Interface mutations in a nanobody designed against a PdaC domain-containing protein

The target is a deacetylase PdaC domain-containing protein from Flavobacteriaceae, possibly a single domain of it, with the sequence: MNIKLAILIVILLAFGCKKKDELSYKPLSFKSEKCADCPKVIVDIFEFNDGNELAKVVNSALKKEVINQLIYDDEIKVSSIEEAISSFKNGYLELKKMYPDETLGWEADIKGSVLYENVDVLSIKLETYIFTGGAHGYSVTRLLNFDKKKNIALENWELFNDPEGFKHFAELKFKIQEDIPQNGTINSTGLMFENDEFYLPNNIGFTKNGLQLIYNQYEVASYADGPMSITLPYAEIRNYLAVEIK

The starting binder is a 124-residue nanobody, with the sequence: QVQLVESGGGLVQAGGSLRLSCAASRRIPSDNPNAWFRQAPGKEREFVAKIGKFPGSTTYGDSVKGRFTISRDNAEYLVYLQMDSLKPEDTAVYYCAAALRPTDDVSVYLFHYWGQGTQVTVSS

A model of the two together, with the target as the first chain:
Amino acid sequence: MNIKLAILIVILLAFGCKKKDELSYKPLSFKSEKCADCPKVIVDIFEFNDGNELAKVVNSALKKEVINQLIYDDEIKVSSIEEAISSFKNGYLELKKMYPDETLGWEADIKGSVLYENVDVLSIKLETYIFTGGAHGYSVTRLLNFDKKKNIALENWELFNDPEGFKHFAELKFKIQEDIPQNGTINSTGLMFENDEFYLPNNIGFTKNGLQLIYNQYEVASYADGPMSITLPYAEIRNYLAVEIK
Amino acid sequence: QVQLVESGGGLVQAGGSLRLSCAASRRIPSDNPNAWFRQAPGKEREFVAKIGKFPGSTTYGDSVKGRFTISRDNAEYLVYLQMDSLKPEDTAVYYCAAALRPTDDVSVYLFHYWGQGTQVTVSS
Repeated sequence: MNIKLAILIVILLAFGCKKKDELSYKPLSFKSEKCADCPKVIVDIFEFNDGNELAKVVNSALKKEVINQLIYDDEIKVSSIEEAISSFKNGYLELKKMYPDETLGWEADIKGSVLYENVDVLSIKLETYIFTGGAHGYSVTRLLNFDKKKNIALENWELFNDPEGFKHFAELKFKIQEDIPQNGTINSTGLMFENDEFYLPNNIGFTKNGLQLIYNQYEVASYADGPMSITLPYAEIRNYLAVEIK
Repeated sequence: QVQLVESGGGLVQAGGSLRLSCAASRRIPSDNPNAWFRQAPGKEREFVAKIGKFPGSTTYGDSVKGRFTISRDNAEYLVYLQMDSLKPEDTAVYYCAAALRPTDDVSVYLFHYWGQGTQVTVSS
């Protein structure tokens, strides 16, 4: 057997094994109609290849989240991203009709990416910017997590076998990072947690560097302070996780 | 669609007090501000008060500052406007409003959801 051919076969086998552990996907893009009085909407996400149960779960969850960020009137059933873009446009047109001289053009920019993947979990990041008037727009990050063995979407409470222990540990690390005295309350330096009590953010996801916790704009601080985040290394939190991470 | 319903309006003597309530048909995220506006006959709709998520996020119109207090009961999906030291100039239809998205502005065209209004009349 030729040594160059043997090396090529080994390389192909290694890539094949890696590909079986990772989902394949393709870009999926949507844009609003261009016109002088139309909102500018751009959705740049992806679609996992059909043919397995996890791909269906992930694609459905991603579509649902994009729809939820774009819809203007939640009484009108919206089942596609195209319909959600139309809903956003209709919201603009209603407001423009009401306030023709004061309504600024609406914008939405939604970008999806794979944040982390191993044999056990998949994390997806969705980054959204929406402008519907005022001095500035509104940005939000959504993190979606999936169990690749069970083929399910994971809620935040499903990430932990000891959620109270994790919350206590996360508070300790958050206070250190944000220069908050350990014997002070969480808002003692000017943050705005409800009831002056630490709570985990709405958005938690896996990264190569650890578990990322993201508080969006307005979640626990003013717009001017921006979003807040902390990444906790897996070595420090492994005992709290319900999902196996090495 | 979210429905907002005001109540608590009526006739009151100058110097008196009223408490307006606004009930939402479903939960509006606490990050989205709630506001009160008012409109007297022949005048444009005027901003009265706004409450956001945080305790320091209340804002008042200059004509009502120190006399009116906005508050929220998140458990009951209620927003209140306590109106004290009422003047004849406070006579108006009072509207409850809510924003679709988080905002720190008070411009009327940033509020998507509106109630039908409740009349407040202050006699001299």

The site on the target includes helical residues such as E94, L95 and M98, strand residues I130 and Y138, and loop residues such as I71 to E75, Y99, E102, T132 to H136, M192, E194, Y218 and E219. Numbering is sequential along each chain and follows no antibody scheme. All structures here are computed, and all outcomes are judged from the modelled interface rather than measured. Each mutant is compared with the baseline, the best design up to that point. Initially this is the starting nanobody, which cannot be placed reliably on the target.

Mutating H to F at position 112, in CDR3, gives a large predicted gain. The nanobody now takes a defined pose, with F112 against target L95 and M98. These helical side chains are nonpolar, and a phenyl ring probably suits them better than a polar imidazole. This mutant becomes the baseline.

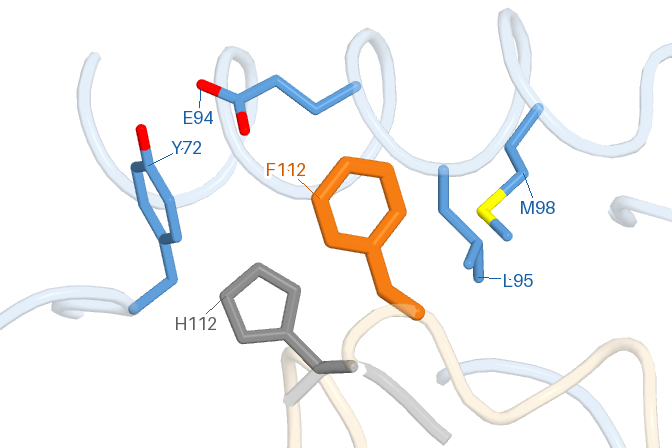
H to F at position 112, with the old side chain in gray, the new one in orange, and target Y72, E94, L95 and M98 in blue. These views use one predicted model apiece and draw its polar contacts as dashes; the discussion ignores those that don't recur across predictions.

In CDR2, F to W at position 54 with P to I at position 55 leaves the prediction essentially unchanged. W54 keeps the contact with target E219, adds M192 and Y218, and hydrogen-bonds to the Y218 backbone. Position 55 trades target Y199 for E194 and N195, while binder R101 picks up target Y138. The added contacts bring no net benefit, and the baseline stays.

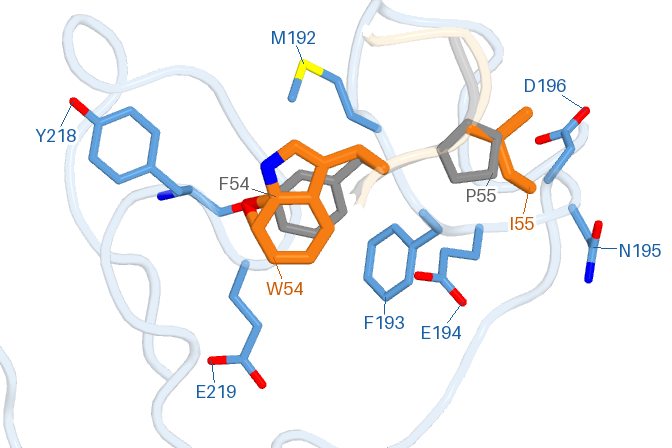
F to W at position 54 and P to I at position 55 near target M192, E194, N195, Y218 and E219, with the old binder laid onto the new pose.

R to H at position 27, in CDR1, is also predicted to be neutral. The salt bridge from R27 to target D74 disappears, and histidine finds no lasting partner. That charge pair seems to contribute little here, and the mutation is not kept.

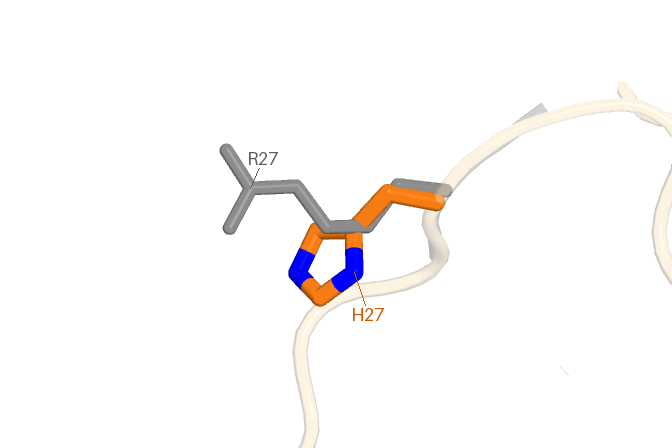
R to H at position 27, with the old binder laid onto the new pose and no target residue near enough to draw.

Combining L to Y at position 100 with D to E at position 104, both in CDR3, produces a large predicted loss. In the baseline, L100 lies against target Y72, E94 and L95, and D104 hydrogen-bonds to target H136 and Y218. The mutant has no dependable pose. Tyrosine may crowd the space that leucine fills, or the longer glutamate may misplace its carboxylate; the two effects cannot be separated.

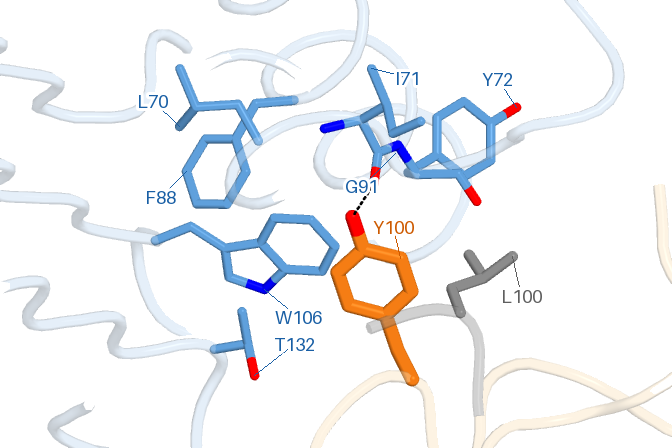
L to Y at position 100, among target residues including I71, Y72, F88 and W106.

P to N at position 55 with F to I at position 111 likewise ends in a large predicted loss. Before the change, P55 touches target Y199 and the backbone of F111 hydrogen-bonds to target Y99; afterwards the binding mode is uncertain. Isoleucine could make the same backbone bond, so any effect at 111 may be indirect, through the shape of CDR3.

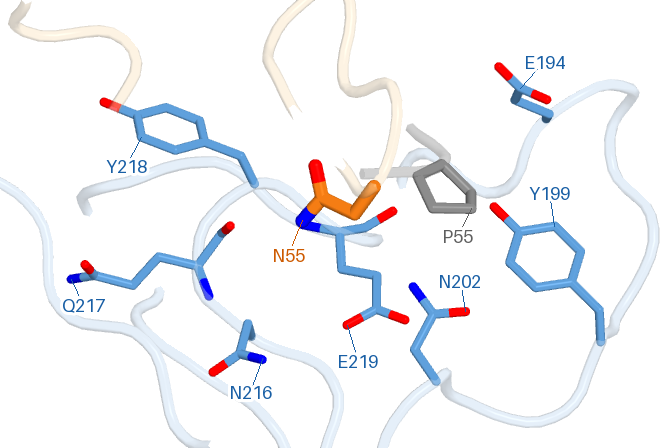
P to N at position 55 near target E194, Y199, Y218 and E219, with the mutant laid onto the earlier design's pose.

Y to P at position 109, in CDR3, makes no appreciable predicted difference. Proline meets target Y99 and E102 just as tyrosine does, so an aromatic ring appears unnecessary here. Binder V108 and F111 lose their backbone hydrogen bonds to Y99, perhaps offset by new bonds from binder Q1 to target D73 and from binder K53 to the target E219 backbone. The baseline retains Y109.

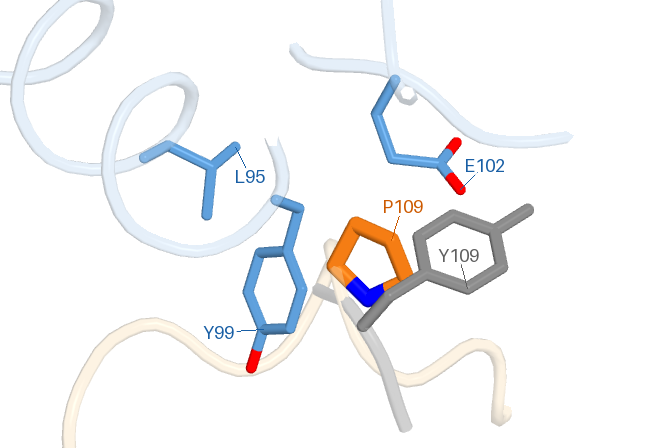
Y to P at position 109, beside target L95, Y99 and E102.

When P to T at position 102 accompanies Y to H at position 109, the result is a predicted loss. Binder P102 ordinarily rests on target Y138 and bonds through its backbone to target T132, while Y109 meets Y99 and E102. The mutant cannot be positioned with confidence. Removing proline may loosen CDR3, although the histidine could also be responsible.

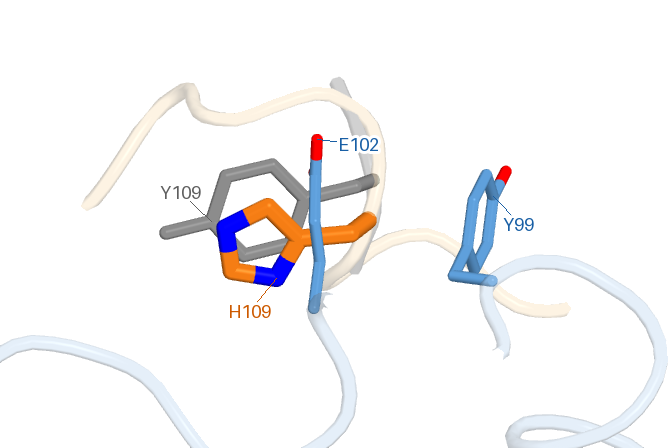
Y to H at position 109, beside target Y99 and E102.

L to F at position 100 with Y to W at position 109 brings a large predicted loss. No reliable pose remains to replace the contacts of L100 with target Y72, E94 and L95, or of Y109 with Y99 and E102. Both mutants with an aromatic residue at 100 fare badly, which suggests limited room there, though each carries another mutation.

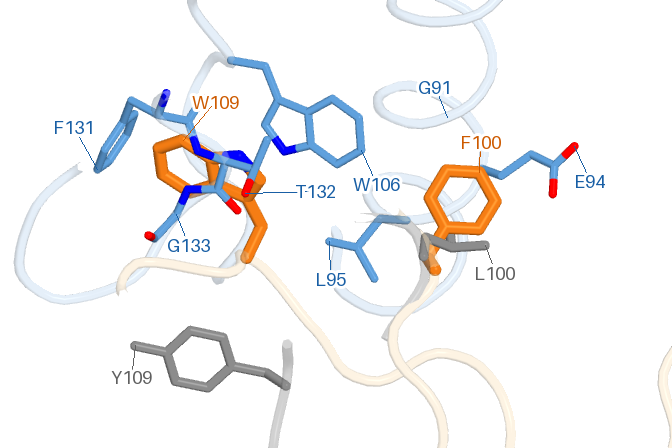
L to F at position 100 and Y to W at position 109, with target E94, L95, W106 and T132 among those drawn and the mutant laid onto the earlier design's pose.

The prediction holds level for P to T at position 29, in CDR1. Proline touches target D73 and D74, whereas threonine makes no consistent contact. Elsewhere, binder Y113 gains a hydrogen bond to the target Y72 backbone and binder D105 loses one to the target A135 backbone. These changes appear to balance, and P29 stays.

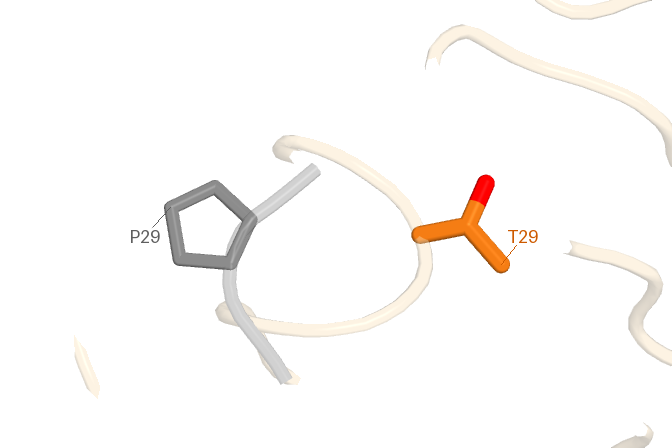
P to T at position 29, with the old binder laid onto the new pose and no target residue within drawing range.

F to Y at position 54 yields a predicted gain. The ring keeps its contact with target E219 and now also meets Y218. Tyrosine's hydroxyl may suit this partly polar surface, although no hydrogen bond from it is evident. Y54 joins F112 in the baseline.

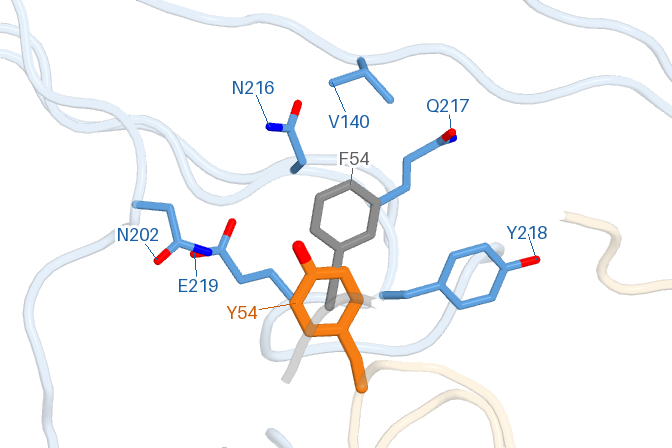
F to Y at position 54, near target residues including Q217, Y218 and E219.

D to G at position 31, in CDR1, together with P to N at position 55 gives a predicted gain. Neither residue at 31 holds a contact with the target. P55, which in this baseline touches target E194, gives way to an asparagine that lies against M192 and E219 and hydrogen-bonds to the backbones of M192 and Y218. Binder R72, in the framework, also forms a salt bridge with E194, and R101 reaches target I130. Unlike proline, an amide can donate hydrogen bonds to exposed backbone, but removing the charge of D31 near an acidic target loop may help too. The earlier loss with N55 may therefore reflect its partner I111 or the different baseline. Both mutations are carried forward.

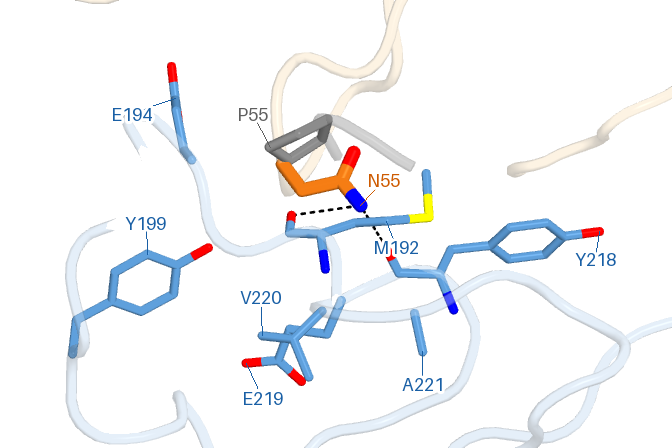
P to N at position 55, near target M192, E194, Y218 and E219.

A predicted gain follows from S to N at position 30. Serine has no stable partner, but asparagine hydrogen-bonds to the backbones of target N68 and I71, probably because its amide reaches farther. Binder R27 regains its salt bridge with target D74 and P29 its contact with D73, while N55 loses its bond to M192. The baseline takes up N30.

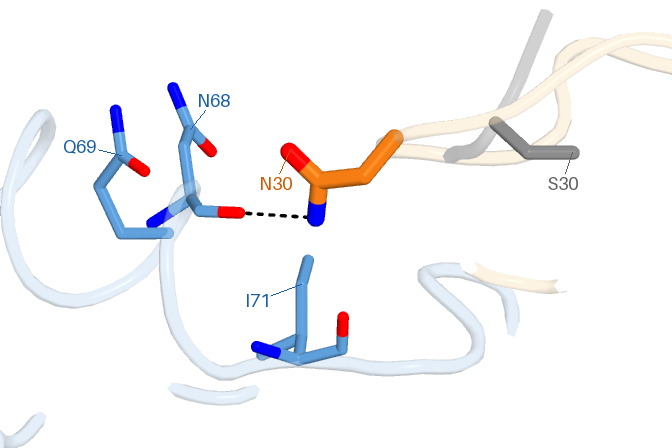
S to N at position 30, beside target N68, Q69 and I71.

Y to A at position 54 with Y to S at position 109 causes a large predicted loss. A54 still touches target Y218, and S109 still meets Y99 and E102, even adding a hydrogen bond to E102. The contacts alone do not explain the result; the smaller side chains may simply bury less surface.

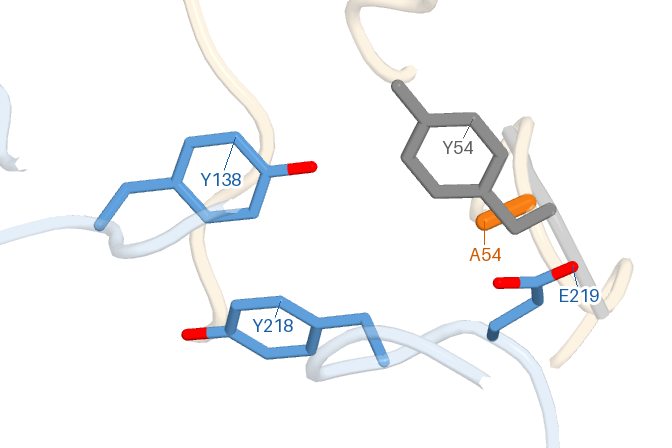
Y to A at position 54, near target Y138, Y218 and E219.

Y to H at position 54 with Y to W at position 109 registers a predicted loss. H54 remains against target Y218, and W109 against Y99 and E102. With the partners unchanged, the cause is unclear, but keeping a ring at both positions is evidently not enough. The baseline stands.

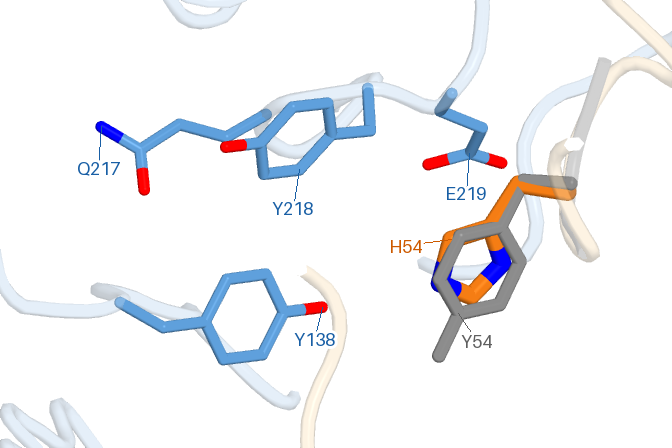
Y to H at position 54, near target Y138, Q217, Y218 and E219.

The best design overall carries N30, G31, Y54, N55 and F112. It shows a large predicted gain over the start and has a confidently modelled interface. Its sequence is: QVQLVESGGGLVQAGGSLRLSCAASRRIPNGNPNAWFRQAPGKEREFVAKIGKYNGSTTYGDSVKGRFTISRDNAEYLVYLQMDSLKPEDTAVYYCAAALRPTDDVSVYLFFYWGQGTQVTVSS

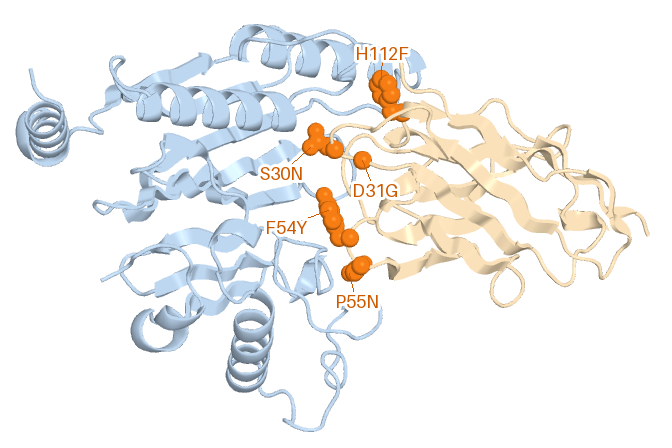
The final complex, with the target in pale blue, the binder in pale orange and the side chains that differ from the start as orange spheres.

Against this target, the predictions favor an interface centered on CDR3. Binder position 112 is best served by a nonpolar ring, with phenylalanine finally lying among target Y72, G91, E94, L95 and M98. Around it, they favor keeping L100 against target Y72 and W106, P102 against Y138 and Y218, D104 bonded to H136, and F111 with its backbone bonded to Y99, although these positions change only in double mutants. On the flanks, they favor tyrosine at 54 against target Y218, and asparagines that bond to target backbone at 30 and 55, the latter alongside G31.

Binder R26, R27 and R72 pair with the target's acidic loop residues, but R27, like P29, appears replaceable in an earlier baseline. The predictions weigh against aromatic residues at 100 and against shrinking 54 and 109 together. Position 109 tolerates proline, yet no replacement tried improves on tyrosine, and additional contacts do not by themselves ensure a predicted gain.